# Side chains at the interface of a minibinder and a Fis-like protein

The target is a putative Fis-like DNA-binding protein from Pseudomonadota.

Target sequence: MTDSDTSSAQPTPPNPLSSALHTKDYSLNHCVEHAIKEYFQHLEGHHTDNLYELLLSQVEPPMLKATLEHTGGNQCRAAEALGINRGTLRKKLKHYGLIP

Starting minibinder, 65 residues: SQEEILYLAFRKVFLEVSRELRRRLAAARRSGRPPSPEERAAIKDAAILKAIVREMEASVRAENQ

The two are predicted to dock like this:
């Protein structure tokens, strides 16, 4: 890596040096954006028509589980933290097998 | 498959983030400083990303049976 930064002599347009976790960009939303860009790059123009469902089904279970663990299993507080209706949360939890 | 490509993309990003986060936390520990608010947030985000990647991996493995 050092090679690129060492080349920047003249115009230092650099946005604020994006050193590690420079804030920019190891937030979850940036990581998702980055991963999706990688996905399309490897798809090389092939058609996709299920990406939304594909990604959602991979993201919702860990999101719901981690939020429930954060609230100690309290579904009401988890729904509040997620910003969704408690009935909606319960349905998703059952759908993904996270509760009986 | 598109599922494998998606998994590999997320796994790549997770490994990059995890390596860098580990490096920064080790440096903070050596300097005696607690993790910054941004670093604490990144730890939580990385844990969520890891769980997503593990879910994708399990799904790809089930597909390949």
């Amino acid at each position: 890596m050092t090679d690129s930064d060492t080349s920047s002599a003249q115009p230092t347009p650099p946005n604020p040096l994006s050193s590690a976790l420079h804030t920019k960009d190891y937030s979850l939303n940036h990581c998702v954006e980055h991963a999706i860009k990688e996905y399309f790059q490897h798809l090389e123009g092939h058609h996709t028509d299920n990406l939304y469902e594909l990604l959602l089904s991979q993201v919702e279970p860990p999101m719901l589980k981690a939020t429930l663990e954060h609230t100690g299993g309290n579904q009401c507080r988890a729904a509040e933290a997620l910003g969704i209706n408690r009935g909606t949360l319960r349905k998703k939890l059952k759908h993904y097998g996270l509760i009986p | 498959s598109q599922e494998e490509i998606l998994y590999l993309a997320f796994r790549k990003v997770f490994l990059e983030v995890s390596r860098e986060l580990r490096r920064r936390l080790a440096a903070a520990r050596r300097s005696g400083r607690p993790p910054s608010p941004e670093e604490r947030a990144a730890i939580k985000d990385a844990a969520i990303l890891k769980a997503i990647v593990r879910e994708m991996e399990a799904s790809v493995r089930a597909e390949n049976q």

The site is largely helical. The target offers nonpolar side chains such as Leu28, Val32, Leu54 and Leu55, together with Tyr26, Tyr39, Glu38 and Gln58, and the binder meets them with two helices.

All structures and effects on binding here are computed, and none has been tested experimentally. Each step is compared with the baseline, the best design so far.

## 1. Glu3 to Ile, Phe10 to His, Val13 to Asp

These changes are predicted to be damaging. In the baseline, binder Glu3 touches target Leu54, Phe10 covers Val32, Ala35 and Leu55, and Val13 meets Cys31, His34 and Ala35. The variant cannot be placed reliably. Burying polar histidine and charged aspartate against this mostly nonpolar surface is probably costly.

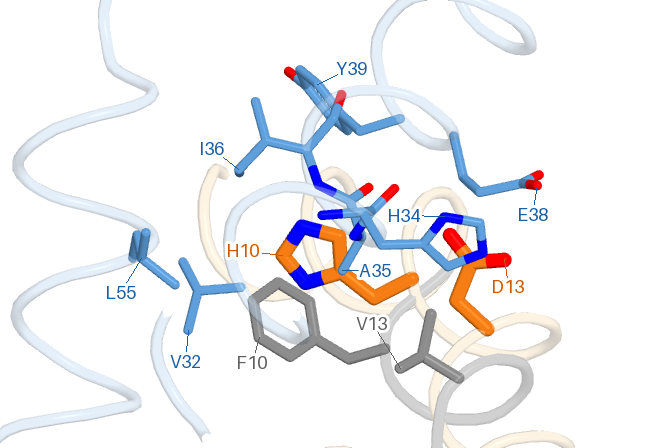
Phe10 to His and Val13 to Asp, overlaid on the baseline pose, with old side chains gray, new ones orange and target residues, including Val32, Ala35 and Leu55, blue. Dashes in these pictures mark polar contacts in a single prediction; some don't hold up in repeat predictions, and the text doesn't count them.

## 2. Ala51 to Tyr, Ile52 to Trp

The variant is expected to be a weaker binder. On helix 2, binder Ala51 grazes target Pro62 and Ile52 rests on Val59. Two large rings may not fit here, though the new pose is too uncertain to tell.

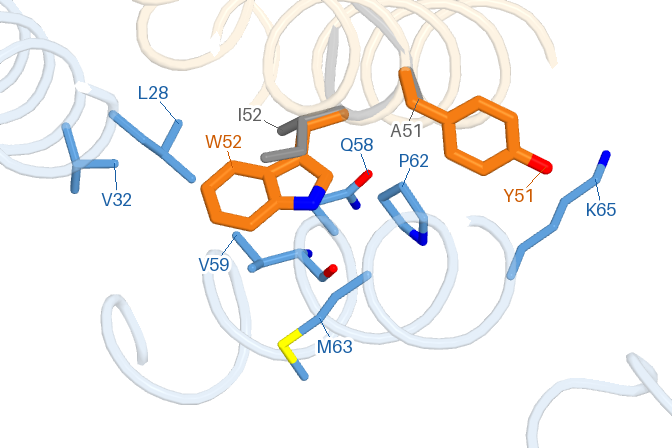
Ala51 to Tyr and Ile52 to Trp, overlaid on the baseline pose near target Val59 and Pro62.

## 3. Ile5 to Tyr, Leu6 to Val, Glu16 to Val

This design is inferior by the score. Binder Ile5 and Leu6 originally share target Tyr39, Leu6 also reaches Leu54 and Leu55, and Glu16 only brushes His34. No dependable pose emerges, but shortening the well-surrounded Leu6 is a plausible cause.

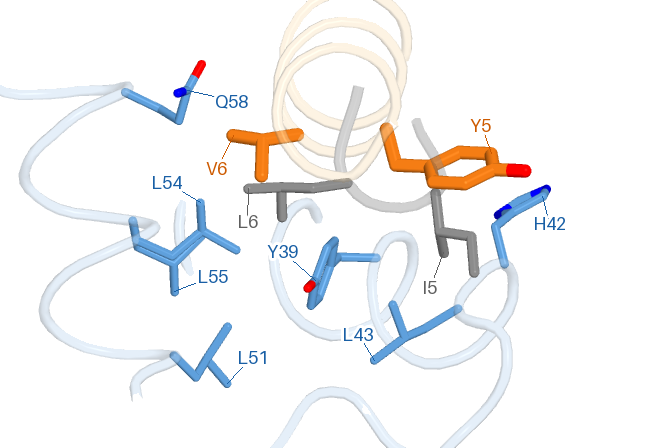
Ile5 to Tyr and Leu6 to Val, near target Tyr39, Leu54 and Leu55.

## 4. Glu3 to Leu, Ala42 to Trp

The pair is predicted to be highly advantageous and becomes the baseline. Binder Leu3 keeps target Leu54 and adds Gln58. Position 42, previously without a steady partner, now lays a tryptophan against target Tyr26. Elsewhere, binder Phe10 gains Ile36, and Ser59 hydrogen-bonds to Gln58. Both changes plausibly bury more nonpolar surface, but their contributions cannot be separated.

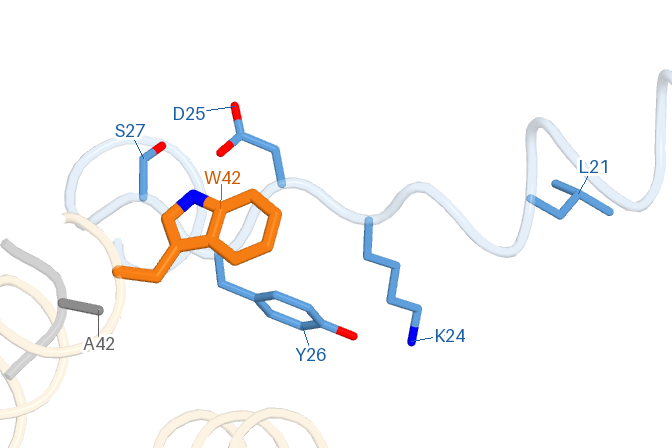
Ala42 to Trp, beside target Lys24, Tyr26 and Ser27.

## 5. Leu6 to Val, Val17 to Ile, Glu55 to Gln

Together these are predicted to be deleterious. Binder Val6 keeps target Tyr39 but loses Leu54 and Leu55. Ile17 adds Cys31 to its Tyr26 contact, and Gln55 retains Gln58 and Pro62. Binder Leu49 also leaves Leu28, and Met56 loses its backbone hydrogen bond to Gln58. The shorter reach at position 6 is the likeliest cost.

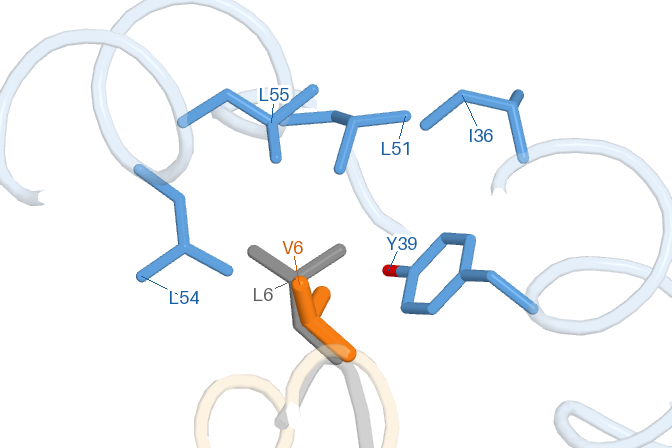
Leu6 to Val, among target Tyr39, Leu54 and Leu55.

## 6. Asp45 to Ile, Met56 to Trp

A much weaker binder is expected. In the baseline, binder Asp45 lies against target Ser27 and Leu28 and hydrogen-bonds to the Leu28 backbone, while Met56 holds Gln58. Isoleucine's side chain cannot form that bond, and tryptophan may crowd its neighbors. Without a trustworthy pose, both explanations remain tentative.

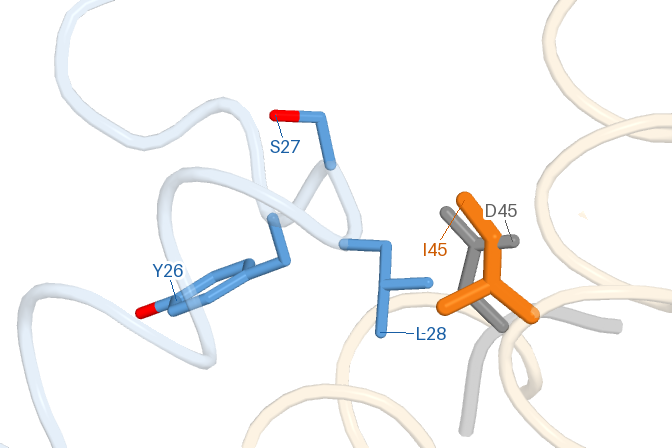
Asp45 to Ile, beside target Tyr26, Ser27 and Leu28.

## 7. Leu6 to Met, Glu55 to Leu

By the score, this variant is far inferior. Binder Met6 touches the same target residues as leucine did. Leu55 keeps target Pro62 but loses Gln58, and the Met56 backbone bond to Gln58 disappears. A looser hold on Gln58, or methionine's extra flexibility, could be responsible.

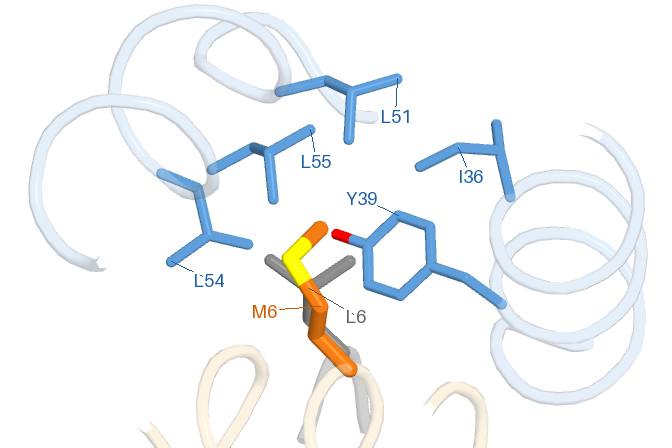
Leu6 to Met, among target Tyr39, Leu54 and Leu55.

## 8. Gln2 to Glu, Val17 to Phe, Trp42 to Met

The combination is predicted to be neutral, so the baseline stays. Binder Glu2 keeps the hydrogen bond to target Thr48 but now only touches Tyr39. Phe17 extends beyond Tyr26 to Ser27 and Cys31, while Met42 preserves the Tyr26 contact. Small gains and losses may cancel.

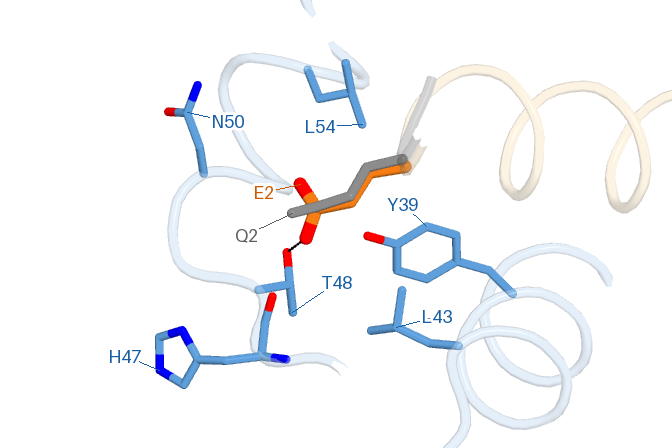
Gln2 to Glu, near target Tyr39, His47 and Thr48.

## 9. Leu3 to Arg, Leu49 to Phe

These changes are predicted to be severely damaging. Binder Arg3 keeps target Leu54 but loses Gln58, whereas Phe49 adds Val32 to Leu28 and Cys31. The contacts hardly explain so large a drop. A charge beside Leu54 or an oversized ring at 49 might.

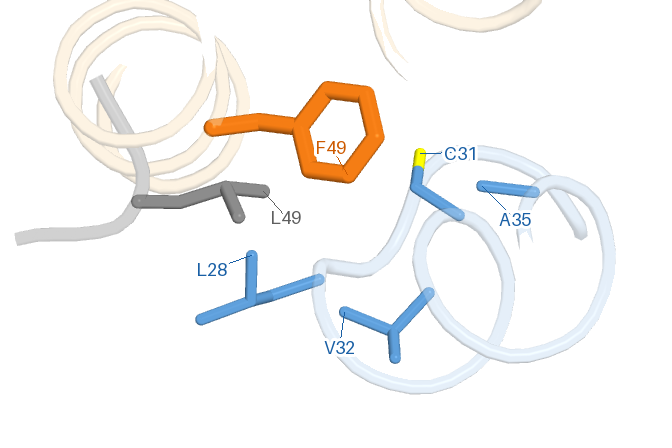
Leu49 to Phe, near target Leu28, Cys31 and Val32.

## 10. Leu6 to Phe, Lys12 to Glu

This variant is expected to be a far weaker binder. Binder Phe6 additionally reaches target Ile36, Leu51 and Gln58, but Gln2 no longer rests against Thr48, nor Leu3 against Leu54. Lys12's salt bridge to target Glu38 gives way to neighboring negative charges. Repulsion probably hurts, and the ring may also displace the helix.

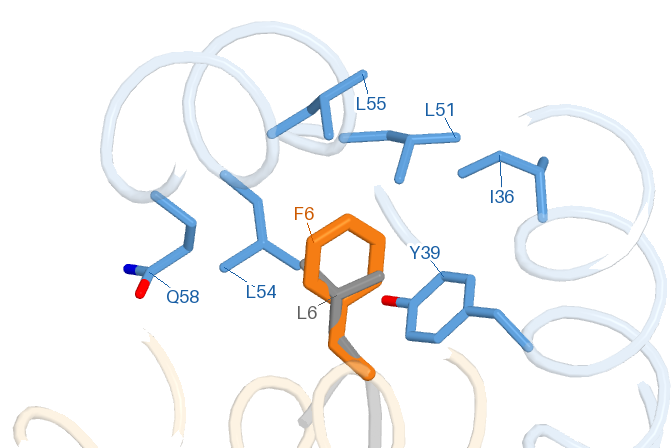
Leu6 to Phe, among target Ile36, Tyr39, Leu51 and Leu55.

## 11. Ala9 to Val, Asp45 to Asn

The result is inferior by the score. Binder Val9 adds target Ala35 to Glu38 and Tyr39. Asn45 leaves Leu28 and bonds to the Tyr26 backbone instead. A carboxylate may suit the Leu28 backbone NH better than a neutral amide does, although valine could share the blame.

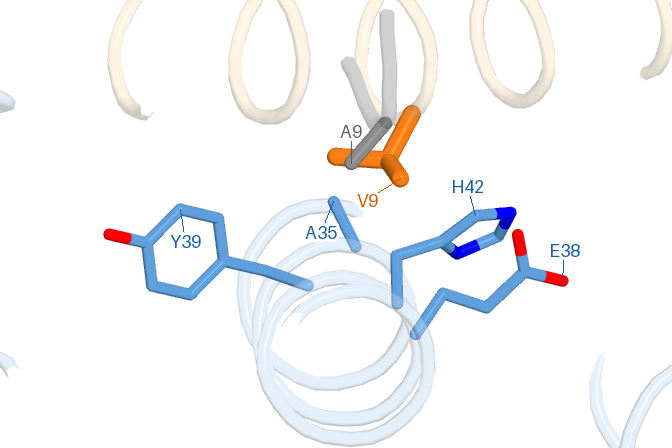
Ala9 to Val, near target Ala35, Glu38 and Tyr39.

## 12. Glu16 to Gln, Ile52 to Phe

The pair is predicted to be strongly deleterious. Binder position 16 still only skims target His34. Phe52 spreads from Val59 to Leu55 and Gln58, and binder Glu20 gains a hydrogen bond to Tyr26. However, binder Gln2, Phe10 and Ile48 lose packing against Thr48, Ile36 and Leu28, respectively, suggesting that the ring shifts the whole binder.

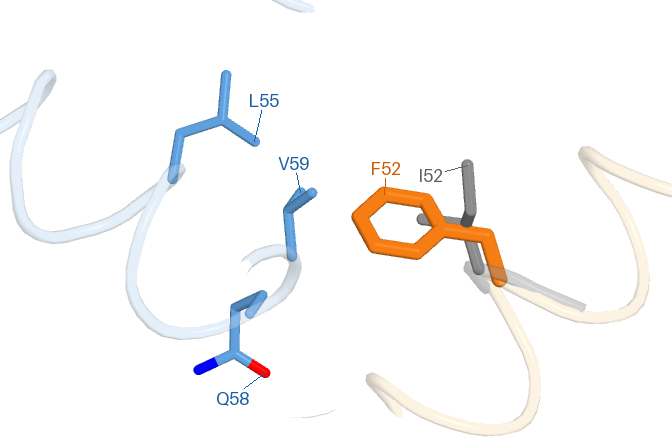
Ile52 to Phe near target Leu55, Gln58 and Val59, with the baseline binder overlaid on the new pose.

## 13. Glu16 to Thr, Glu55 to Gln

A stronger binder is expected, and both changes are carried forward. Binder Thr16 trades a marginal His34 contact for packing against target Leu21, while Gln55 adds Pro61 to Gln58 and Pro62. Neutral side chains may be easier to bury at these edges than glutamates, but neither change is tested alone.

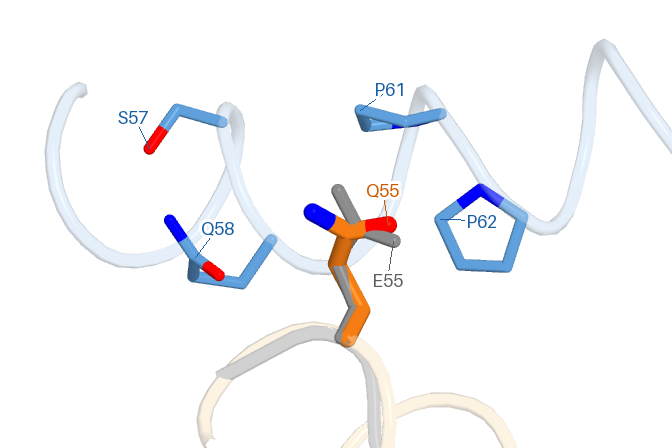
Glu55 to Gln, beside target Gln58, Pro61 and Pro62.

## 14. Ala9 to Ser, Trp42 to Met

These changes are predicted to be tolerated, without gain, and are not kept. Binder Ser9 adds contact with target Ala35 and a hydrogen bond to the Tyr39 backbone. Met42, like tryptophan, lies against Tyr26. The new bond may offset a smaller side chain at 42, or both effects may be minor.

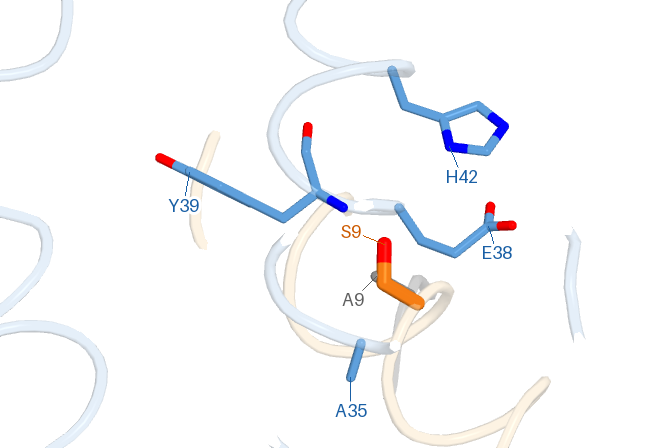
Ala9 to Ser, near target Ala35, Glu38 and Tyr39.

## 15. Leu6 to Ala, Trp42 to Thr

This design is expected to be a weaker binder. Binder Ala6 retains only target Tyr39, losing Leu54 and Leu55, and Thr42 scarcely reaches Tyr26. Binder Leu3 and Leu49 also lose packing. New contacts with target Thr23 apparently cannot replace the missing nonpolar coverage.

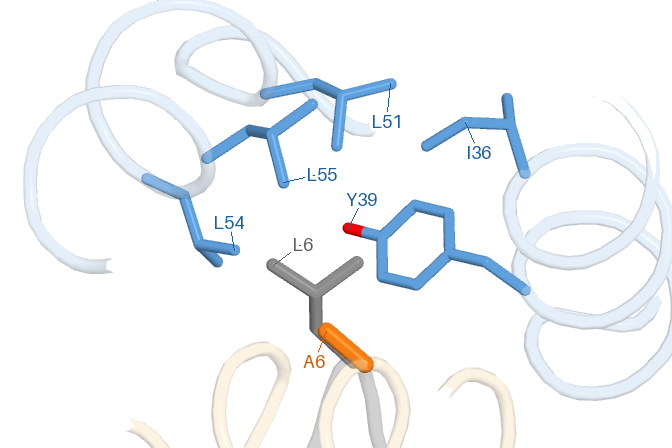
Leu6 to Ala, among target Tyr39, Leu54 and Leu55.

## 16. Ala9 to Ser, Glu39 to Val, Arg54 to Asp

The set is predicted to be beneficial and enters the baseline. Binder Ser9 keeps alanine's contacts and again bonds to the backbone of target Tyr39, while Leu49 loses Leu28. Binder positions 39 and 54 have no steady target partner before or after. Since Ser9 also appears in the neutral step 14, the contacts do not settle what drives the gain.

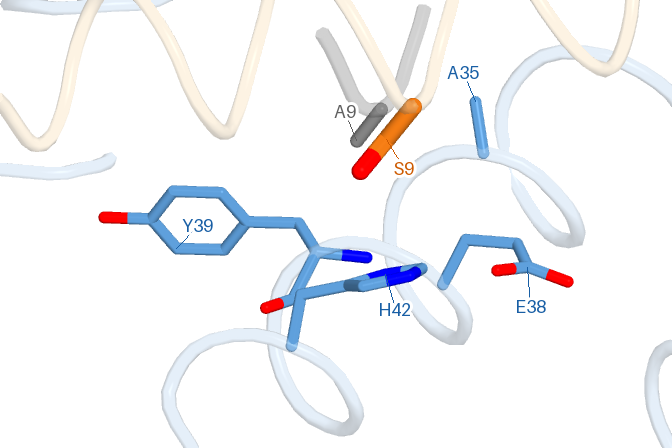
Ala9 to Ser, beside target Glu38, Tyr39 and His42.

## 17. Ile5 to Thr, Leu49 to Val

By the score, the variant is inferior. Binder Thr5 still meets target Tyr39 and His42, and Val49 still meets Cys31, but Phe10 loses Ile36. The smaller side chains probably bury less nonpolar surface against the same partners.

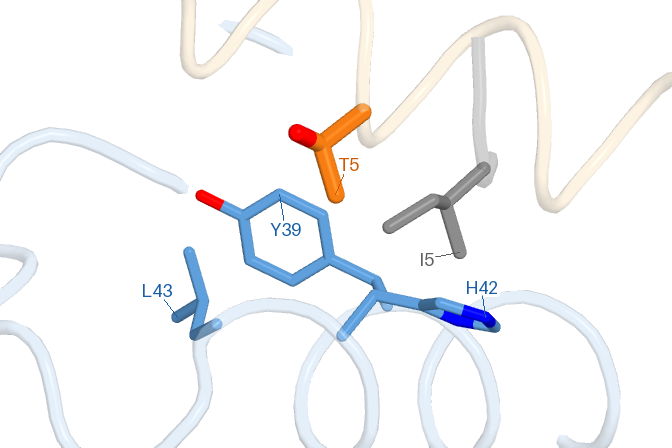
Ile5 to Thr, near target Tyr39, His42 and Leu43.

## 18. Ser9 to Thr, Glu20 to Phe

The predicted effect is neutral, leaving the baseline unchanged. Binder Thr9 moves the hydrogen bond from the backbone of target Tyr39 to that of Ala35. Phe20 touches Tyr26, as glutamate did. Binder Thr16 and Leu49 regain Leu21 and Leu28, with no evident benefit. Each replacement seems to do much the same job as its predecessor.

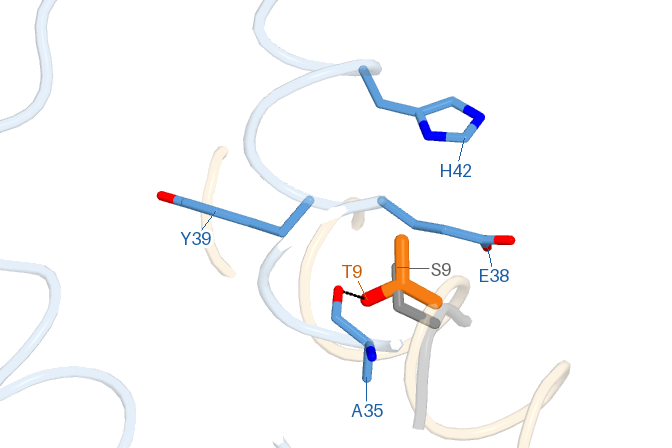
Ser9 to Thr, near target Ala35, Glu38 and Tyr39.

## 19. Ile5 to Phe, Glu38 to Arg, Leu49 to Lys

Together these are predicted to be very damaging. In the baseline, binder Ile5 lies against target Tyr39 and His42, binder Glu38 grazes target Lys24, and Leu49 meets Cys31. The variant's placement is uncertain. Lysine on a nonpolar patch, arginine near Lys24 and added bulk at position 5 could each contribute.

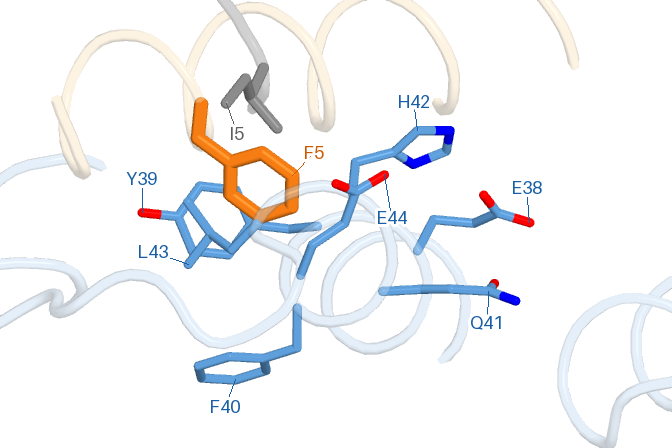
Ile5 to Phe, overlaid on the baseline pose near target Tyr39, His42 and Leu43.

## The resulting design and its lessons

The best design comes from step 16. It is far superior to the start by the score, and its interface is modeled with confidence. It carries Glu3 to Leu, Ala9 to Ser, Glu16 to Thr, Glu39 to Val, Ala42 to Trp, Arg54 to Asp and Glu55 to Gln.

Final sequence: SQLEILYLSFRKVFLTVSRELRRRLAAARRSGRPPSPEVRAWIKDAAILKAIVDQMEASVRAENQ

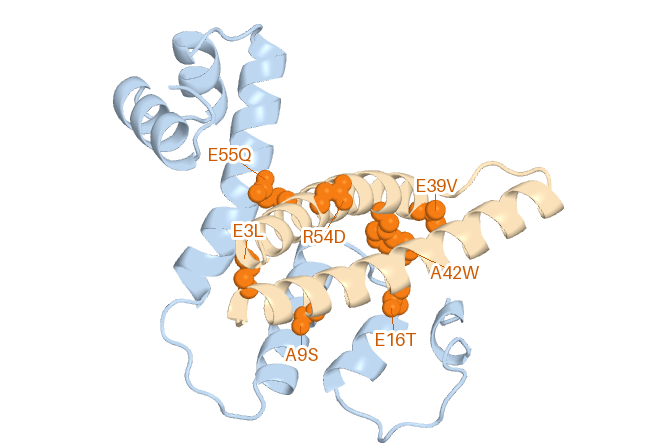
The final complex, with the target pale blue, the binder pale orange and side chains that differ from the start as orange spheres.

Because every step combines changes, preferences at single positions are inferences. The predictions favor a closely fitted nonpolar core. On binder helix 1, Leu3, Ile5, Leu6, Phe10 and Val13 cover the target around Ala35, Tyr39, Leu54 and Leu55. On helix 2, Ile48, Leu49 and Ile52 meet Leu28, Cys31 and Val59, and tryptophan or perhaps methionine at 42 covers Tyr26.

Around this core, they favor matched polar partners: binder Gln2 for target Tyr39 and Thr48, Lys12 for Glu38, Asp45 for the Leu28 backbone, and Gln55, Ser59 and the Met56 backbone around Gln58. A small residue such as serine or threonine suits binder position 9.

The predictions argue against replacing binder Leu6 or Asp45, reversing the charge at 12, putting charges in the core, or placing aromatic rings at 49 and 52. Variants with phenylalanine at 6, 49 or 52 touch more of the target at those positions yet are expected to bind much more weakly, so these positions appear to want aliphatic side chains of about leucine's size.